# Fitting a nanobody to a CENP-V/GFA domain

The site on this CENP-V/GFA domain-containing protein from Gammaproteobacteria poses a problem of mixed chemistry. Its strands and loops present acids, bases and aromatic rings, so a binder has to cover nonpolar surface while giving partners to the charges it shields from water.

Target sequence: MKGQCHCGNVKLEIPEVTETGTSCNCSVCSRYGAIWGYFTKADVTLTIGDGGLSSYCYGDKSISFNFCKVCGGLTHYSSTTHGAGERLAVNYRMFGPDVLEQIRIRHFDGAATWKYLD

Starting nanobody: QVQLVESGGGLVQAGDSLRLSCAASGRFFYVYDMGWFRQALGKEREFVAVISFNGGKTYYTDSVKGRFTISRDNAKNTVYLQMNSLKPEDTAVYYCARGAGPFGGLLVDPNGADYWGQGTQVTVSS

Structure prediction before any mutation:
Amino acid sequence: MKGQCHCGNVKLEIPEVTETGTSCNCSVCSRYGAIWGYFTKADVTLTIGDGGLSSYCYGDKSISFNFCKVCGGLTHYSSTTHGAGERLAVNYRMFGPDVLEQIRIRHFDGAATWKYLD
Amino acid sequence: QVQLVESGGGLVQAGDSLRLSCAASGRFFYVYDMGWFRQALGKEREFVAVISFNGGKTYYTDSVKGRFTISRDNAKNTVYLQMNSLKPEDTAVYYCARGAGPFGGLLVDPNGADYWGQGTQVTVSS
């Protein structure tokens, strides 16, 4: 299953679509409208073009949000060395509306309670 | 399609041990936290134990600490609950749960689960 940012500079390949995805209302995630699919770094093939990535760490700095430097799309986040993990989450918005229709979206309150609401 | 199937329940006497198993179907078992909950007759479903996706962290409700051990085998897509020194108060239907994401501590809340098993009865007589 393949996805990309709008301009194609960042390409992602996952082995298959997960059954659920997460919509988080925290300040970063809500501004981009991200729908997270959880994988490991070994599961996801990233191809980063000449345009490169921009990265942003927020909160406890355990994860790094990654953006296409050309079109600004939030494509994925990954564990930092501070986070000490193998986690990589893809933004399912990079895979288009047909993929989004296959997943059950769970709503996570990252802004306040740190709990799933549904 | 994800299915969770519990086994290993039964009728035992106080002080006995049981080992529950939960076989998970579907791909990506290794990316999800797994947990055990229980529901006694007339009570709400309550958190028992949770194990993180890589097995690195475990969480237990206070009443089972030191007696129950949660573990997982990602090669077999299975999570276990070893229950030692069983008490009549442990009598309940035990449910396996799969977390919605990698937030291990969050599966202590039932809303953190995406999928539930059918349950297995554990009855501890005095």

Residues are numbered sequentially along each chain, without an antibody numbering scheme. All structures and binding effects here are computed, and none is measured. Each round alters the parent, the best nanobody so far, and is compared with it.

## Round 1: methionine in place of Arg27

Predicted affinity is much lower with this CDR1 substitution, and the parent stays. Arg27 forms a salt bridge with target Glu16, which neutral methionine cannot do. Losing that pairing is a plausible cause, although the variant has no reliable modelled position.

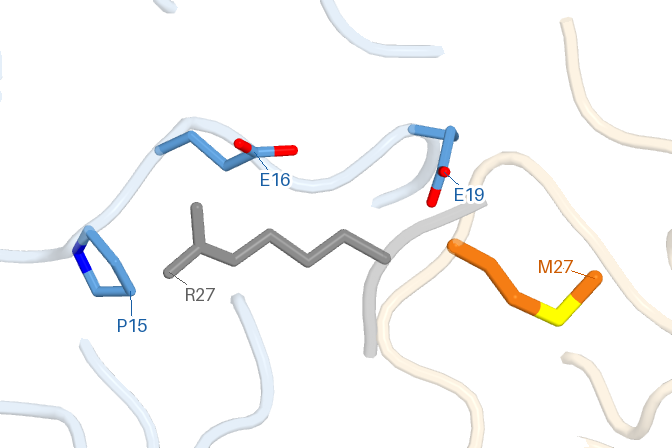
Methionine (new side chain, orange) in place of Arg27 (old, gray), overlaid on the parent's pose near target Pro15, Glu16 and Glu19 (blue). Only one of the repeated predictions is pictured each time, with dashes for its possible hydrogen bonds; the text counts only contacts that most of the models share.

## Round 2: tryptophan in place of Gly112

Computed binding goes up, and this CDR3 variant becomes the parent. Glycine only grazes target Tyr116, whereas tryptophan makes a backbone hydrogen bond to target Arg106. Binder Ala100 and Pro102 also change partners, with Ala100 gaining a backbone hydrogen bond to Tyr116. The benefit may therefore come from a resettling of the loop.

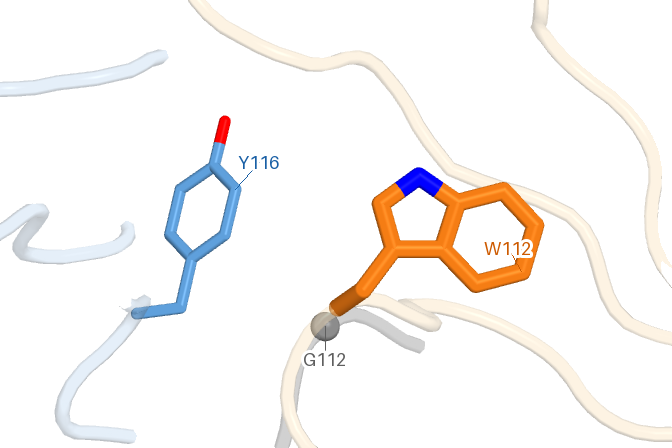
Tryptophan in place of Gly112, with target Tyr116.

## Round 3: asparagine in place of Tyr32

This CDR1 change sends computed binding sharply down, so it is dropped. Tyr32 makes only glancing contact with target Thr18, Glu19 and Thr20, and the variant cannot be placed with confidence. Such light contacts do not explain the loss.

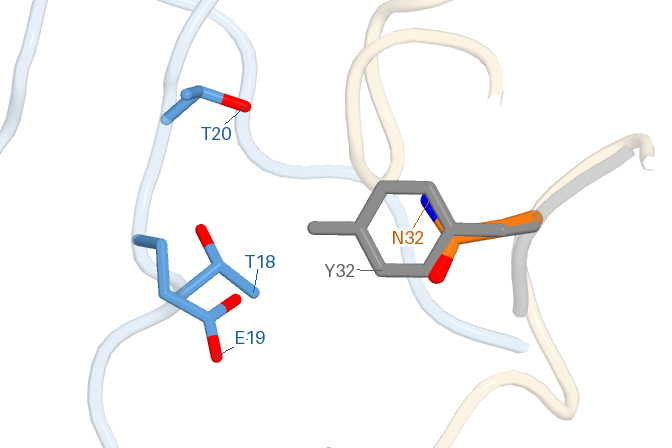
Asparagine in place of Tyr32, overlaid on the parent's pose beside target Thr18, Glu19 and Thr20.

## Round 4: phenylalanine in place of Asp109

Predicted affinity is far lower, and CDR3 keeps its aspartate. Asp109 rests against target Lys115, where a negative charge is a natural complement. A bulky, uncharged ring may suit that spot poorly, but no dependable pose emerges to show it.

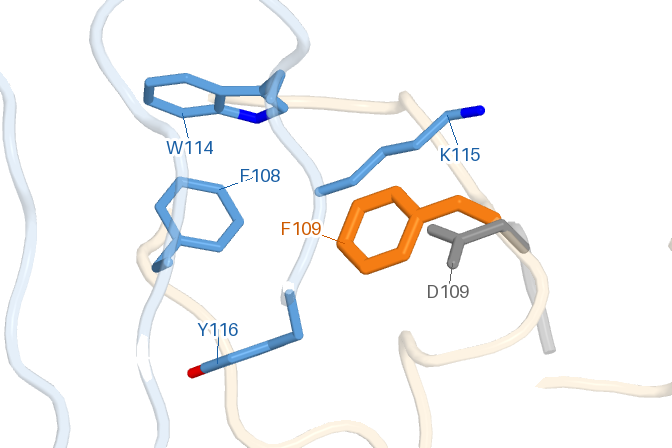
Phenylalanine in place of Asp109, with target Phe108, Trp114, Lys115 and Tyr116.

## Round 5: aspartate in place of Tyr32, leucine in place of Asn111

Together these substitutions take computed binding steeply down, and neither is kept. The aspartate puts a CDR1 acid near target Glu19, while leucine replaces a polar CDR3 residue that has a backbone hydrogen bond to target Arg106. The variant's placement is uncertain, and the two effects cannot be separated.

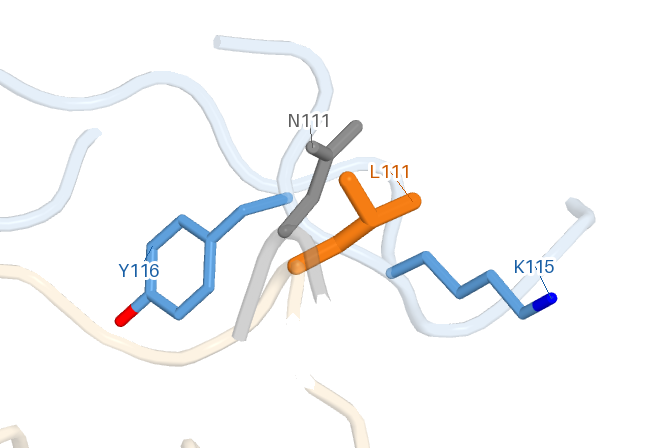
Leucine in place of Asn111, with target Lys115 and Tyr116.

## Round 6: asparagine in place of Gly104

Predicted affinity is higher, making this the new parent. Glycine at this CDR3 position has no lasting target contact, but asparagine lies against target Trp114. The whole pose shifts: binder Ala100 meets target Arg106 and Tyr116, and binder Gly101 gains a backbone hydrogen bond to Tyr116. Binder Val2 and Phe28 give up some packing, which the closer CDR3 fit appears to outweigh.

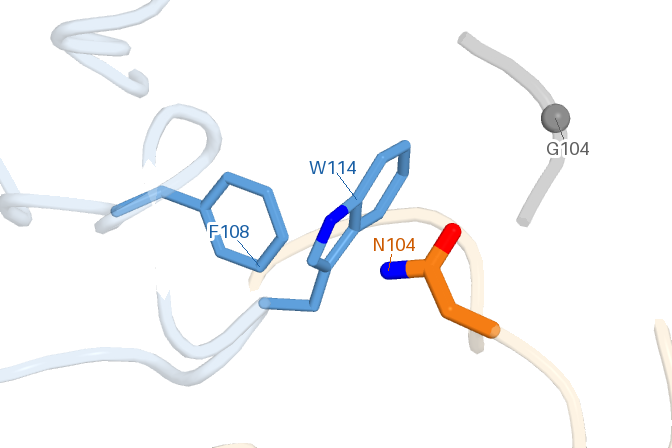
Asparagine in place of Gly104, with target Phe108 and Trp114 and the old binder overlaid on the new pose.

## Round 7: methionine in place of Tyr30, alanine in place of Ser52

Computed binding goes down for the pair, and the parent stands. In CDR1, Tyr30 hydrogen-bonds to target Asp43, while methionine has no side-chain donor and only brushes it. In CDR2, alanine loses serine's faint contact with target His82. The missing hydrogen bond is the likelier cause, though it is not tested alone.

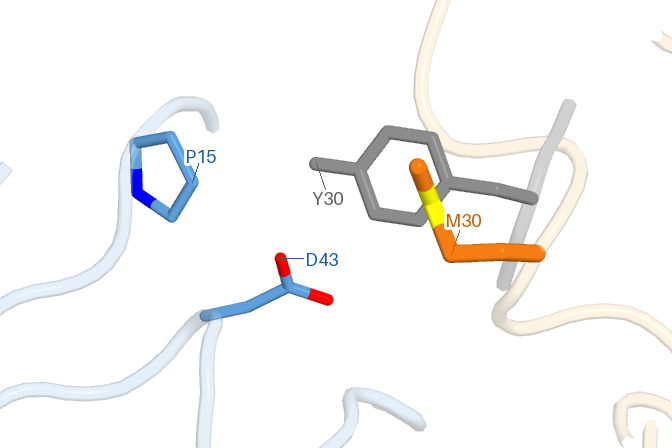
Methionine in place of Tyr30, with target Pro15 and Asp43.

## Round 8: valine in place of Pro102

Predicted affinity is much lower, so proline remains in CDR3. Pro102 sits against target Tyr38 and His82. Valine instead contacts target Phe108 and Tyr116, with a backbone hydrogen bond to the latter, and binder Trp112 loses its own contact with Tyr116. Proline's ring probably maintains a loop shape worth more than the new contacts.

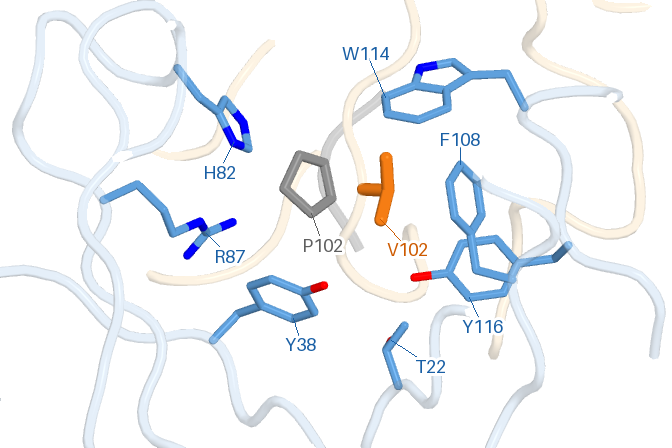
Valine in place of Pro102, among target residues including Tyr38, His82, Phe108 and Tyr116.

## Round 9: asparagine in place of Tyr32

On the present parent, this substitution leaves computed binding about level and is not adopted. Tyr32 now hydrogen-bonds to target Glu19. Asparagine makes no persistent contact, while binder Phe28 regains target Thr18. The contrast with round 3 suggests that the cost depends on the rest of the interface, here perhaps on better support from CDR3.

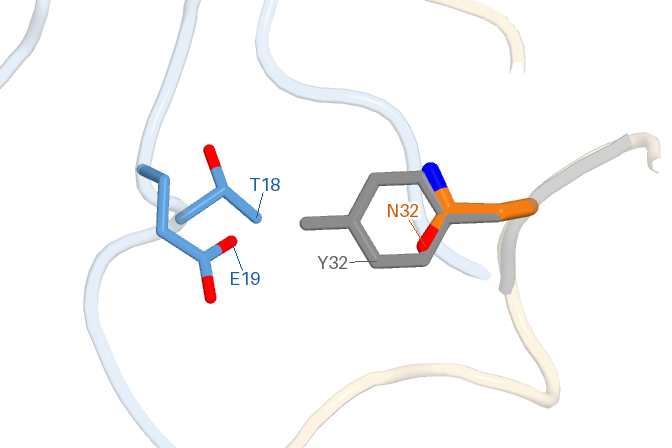
Asparagine in place of Tyr32, with target Thr18 and Glu19.

## Round 10: leucine in place of Ala100, tyrosine in place of Asn111

Computed binding goes far down, and both CDR3 substitutions are discarded. Ala100 fits against target Arg106 and Tyr116, and Asn111 hydrogen-bonds to Arg106 through its own backbone and to the backbone of Tyr116. Larger side chains could crowd this region, but with no credible pose, neither can be singled out.

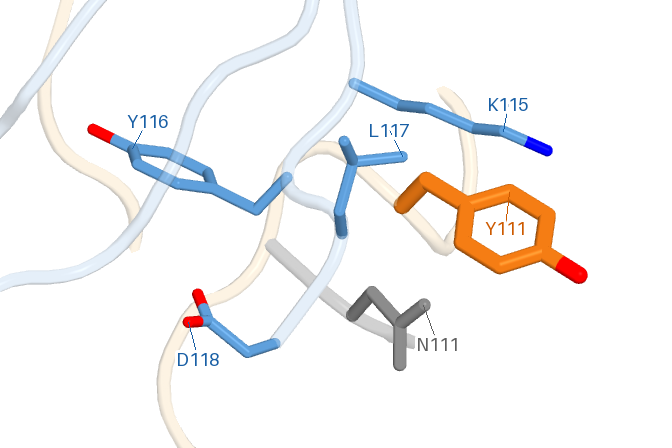
Tyrosine in place of Asn111, with target Lys115, Tyr116, Leu117 and Asp118.

## Round 11: glutamine in place of Phe28, histidine in place of Tyr30

Predicted affinity is higher with this CDR1 pair, and both pass into the new parent. Phe28 leans on target Pro15 and Glu16. Glutamine gives up Pro15 but adds a hydrogen bond to the Glu16 backbone, and histidine preserves tyrosine's hydrogen bond and packing with target Asp43. Polar side chains seem to suit this acidic patch, though the credit belongs to the pair.

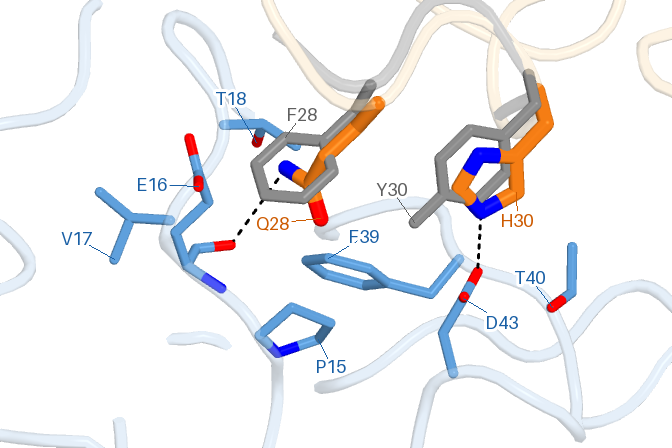
Glutamine in place of Phe28 and histidine in place of Tyr30, near target Pro15, Glu16, Phe39 and Asp43.

## Round 12: tryptophan in place of Asn54

Computed binding goes down, and CDR2 keeps its asparagine. Asn54 hydrogen-bonds to target Glu86 and the backbone of target Gly83. Tryptophan replaces these bonds with packing against target Ala84 and Gly85, and binder Phe53 loses Glu86. This target loop appears to favor a small polar partner.

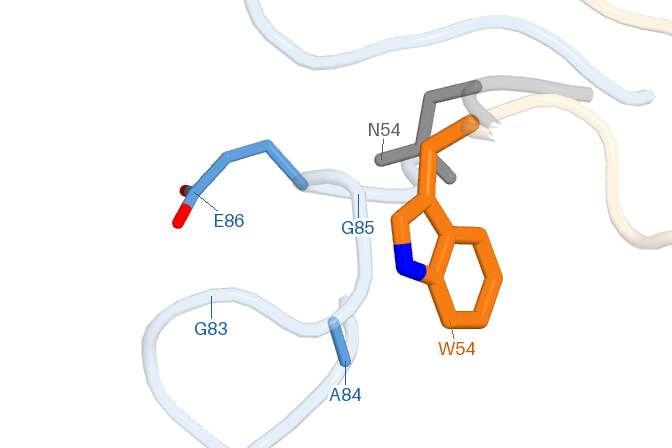
Tryptophan in place of Asn54, with target Gly83, Ala84, Gly85 and Glu86.

## Round 13: arginine in place of Leu107

Predicted affinity is essentially unchanged, and the parent is retained. In CDR3, Leu107 touches target Trp114, whereas arginine lies against target Lys115, bringing like charges together. Binder Gln28 also loses its hydrogen bond to target Glu16. The contacts do not explain why these changes are tolerated.

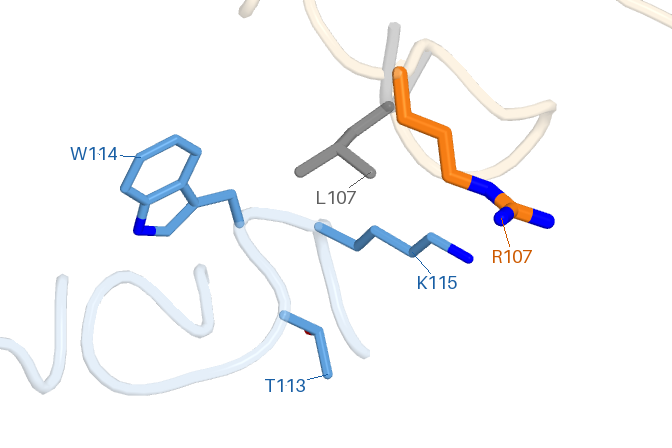
Arginine in place of Leu107, with target Thr113, Trp114 and Lys115.

## Round 14: tyrosine in place of Phe53, leucine in place of Gly101

The combination has lower predicted affinity and is set aside. In CDR2, Phe53 spans target Thr40, His82, Gly83, Glu86 and Arg87. Tyrosine keeps the packing with Thr40 and Arg87 and hydrogen-bonds to the Glu86 and Arg87 backbone. In CDR3, leucine reaches target Phe108 and Tyr116 but loses glycine's backbone hydrogen bond to Tyr116. Binder Asp33 also loses its salt bridge with Arg87, and Ala100 its packing. Either substitution could be responsible.

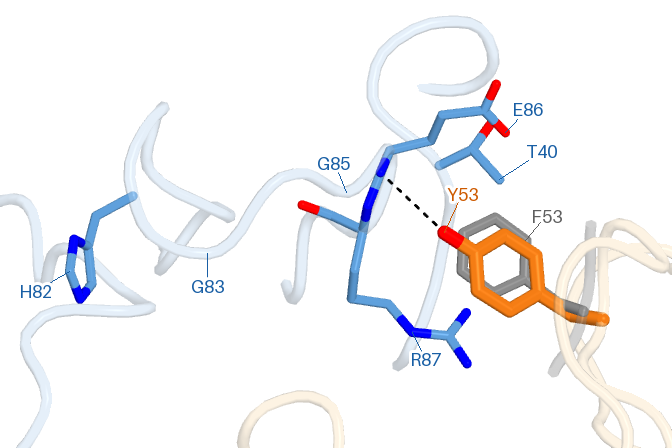
Tyrosine in place of Phe53, with target Thr40, His82, Gly83, Gly85, Glu86 and Arg87.

## Round 15: tyrosine in place of Val31

Computed binding holds roughly steady, so the parent continues. Both CDR1 residues contact target Phe39 and make a backbone hydrogen bond to target Arg87. Tyrosine also reaches target Asp43 and hydrogen-bonds to target Glu16, but binder Gln28 loses its bond to that residue's backbone. The gain and loss may cancel.

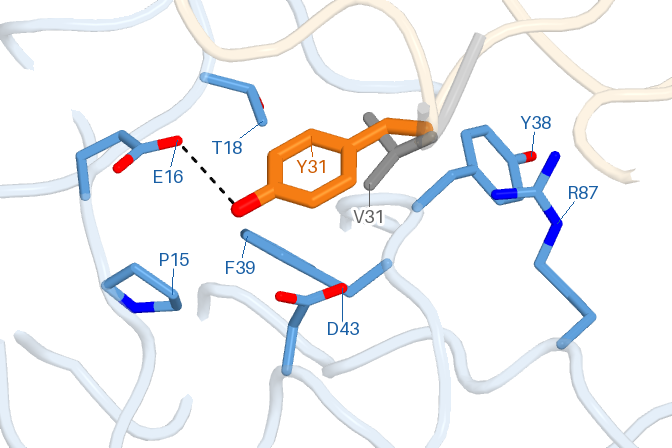
Tyrosine in place of Val31, near target Glu16, Phe39, Asp43 and Arg87.

## Round 16: tyrosine in place of Asp114

Predicted affinity is far lower, and the CDR3 aspartate stays. Asp114 forms salt bridges with target Arg104 and Arg106 and a hydrogen bond to target Thr20. Tyrosine touches the same residues and hydrogen-bonds to Arg104, but it cannot balance the arginines' charge, which probably accounts for the loss.

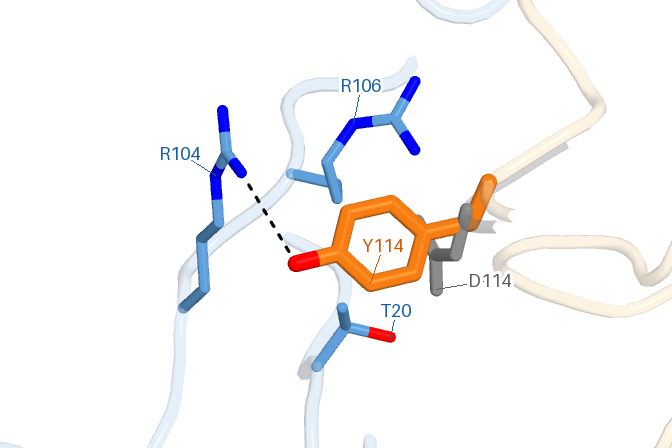
Tyrosine in place of Asp114, with target Thr20, Arg104 and Arg106.

## Round 17: arginine in place of Gly101

Computed binding goes down, and this CDR3 substitution is not kept. Arginine lies against target Tyr38, Phe108 and Tyr116, but the backbone hydrogen bond to Tyr116 disappears. Binder Ala100 loses target Arg106, and binder Asn111 loses its packing with Tyr116. As with leucine in round 14, a side chain here seems to disturb the close approach that glycine allows.

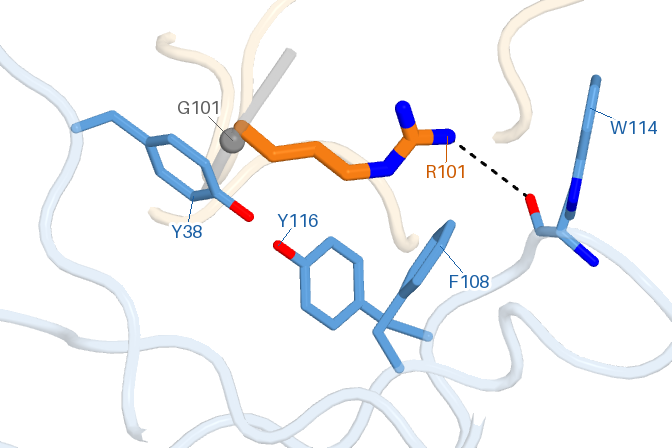
Arginine in place of Gly101, with target Tyr38, Phe108, Trp114 and Tyr116.

## What this target wants from a binder

The best design is the parent from round 11, carrying Gln28, His30, Asn104 and Trp112. Its modelled interface is confident, and its predicted affinity is much higher than that of the starting nanobody.

Final nanobody: QVQLVESGGGLVQAGDSLRLSCAASGRQFHVYDMGWFRQALGKEREFVAVISFNGGKTYYTDSVKGRFTISRDNAKNTVYLQMNSLKPEDTAVYYCARGAGPFNGLLVDPNWADYWGQGTQVTVSS

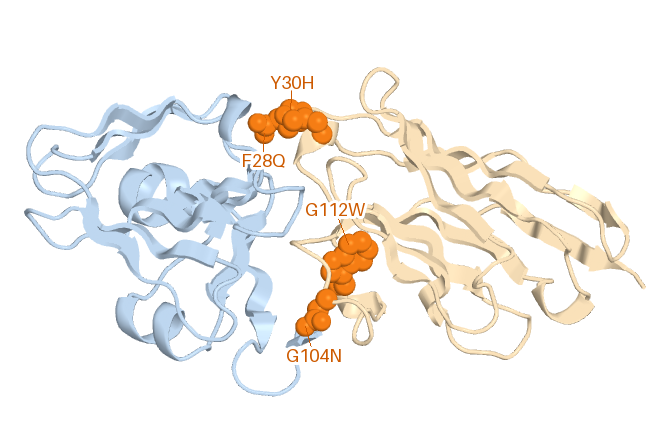
The final complex, with the target pale blue, the binder pale orange and the side chains that differ from the start as orange spheres.

The predictions favor complementary charge: binder Arg27 at target Glu16, Asp114 at target Arg104 and Arg106, and Asp109 beside target Lys115. Binder Asp33 and Arg98 also form salt bridges, with target Arg87 and Glu19, but their importance is untested. Hydrogen-bonding side chains are favored on the acidic patches, with the Gln28 and His30 pair facing target Glu16 and Asp43, and Asn54 facing target Glu86.

Against the target's aromatic residues, the predictions favor a CDR3 that keeps Gly101 and Pro102, with Asn104 at target Trp114 and Trp112 beside target Tyr116. Binder Ala100, Asn111 and Phe53 are also in close contact, though they change only in paired substitutions. Binder positions 31 and 107 show some latitude, as does 32 in the later parent. The changes to avoid are those that trade a charge pairing, a hydrogen-bond network or the shape of CDR3 for extra nonpolar contact.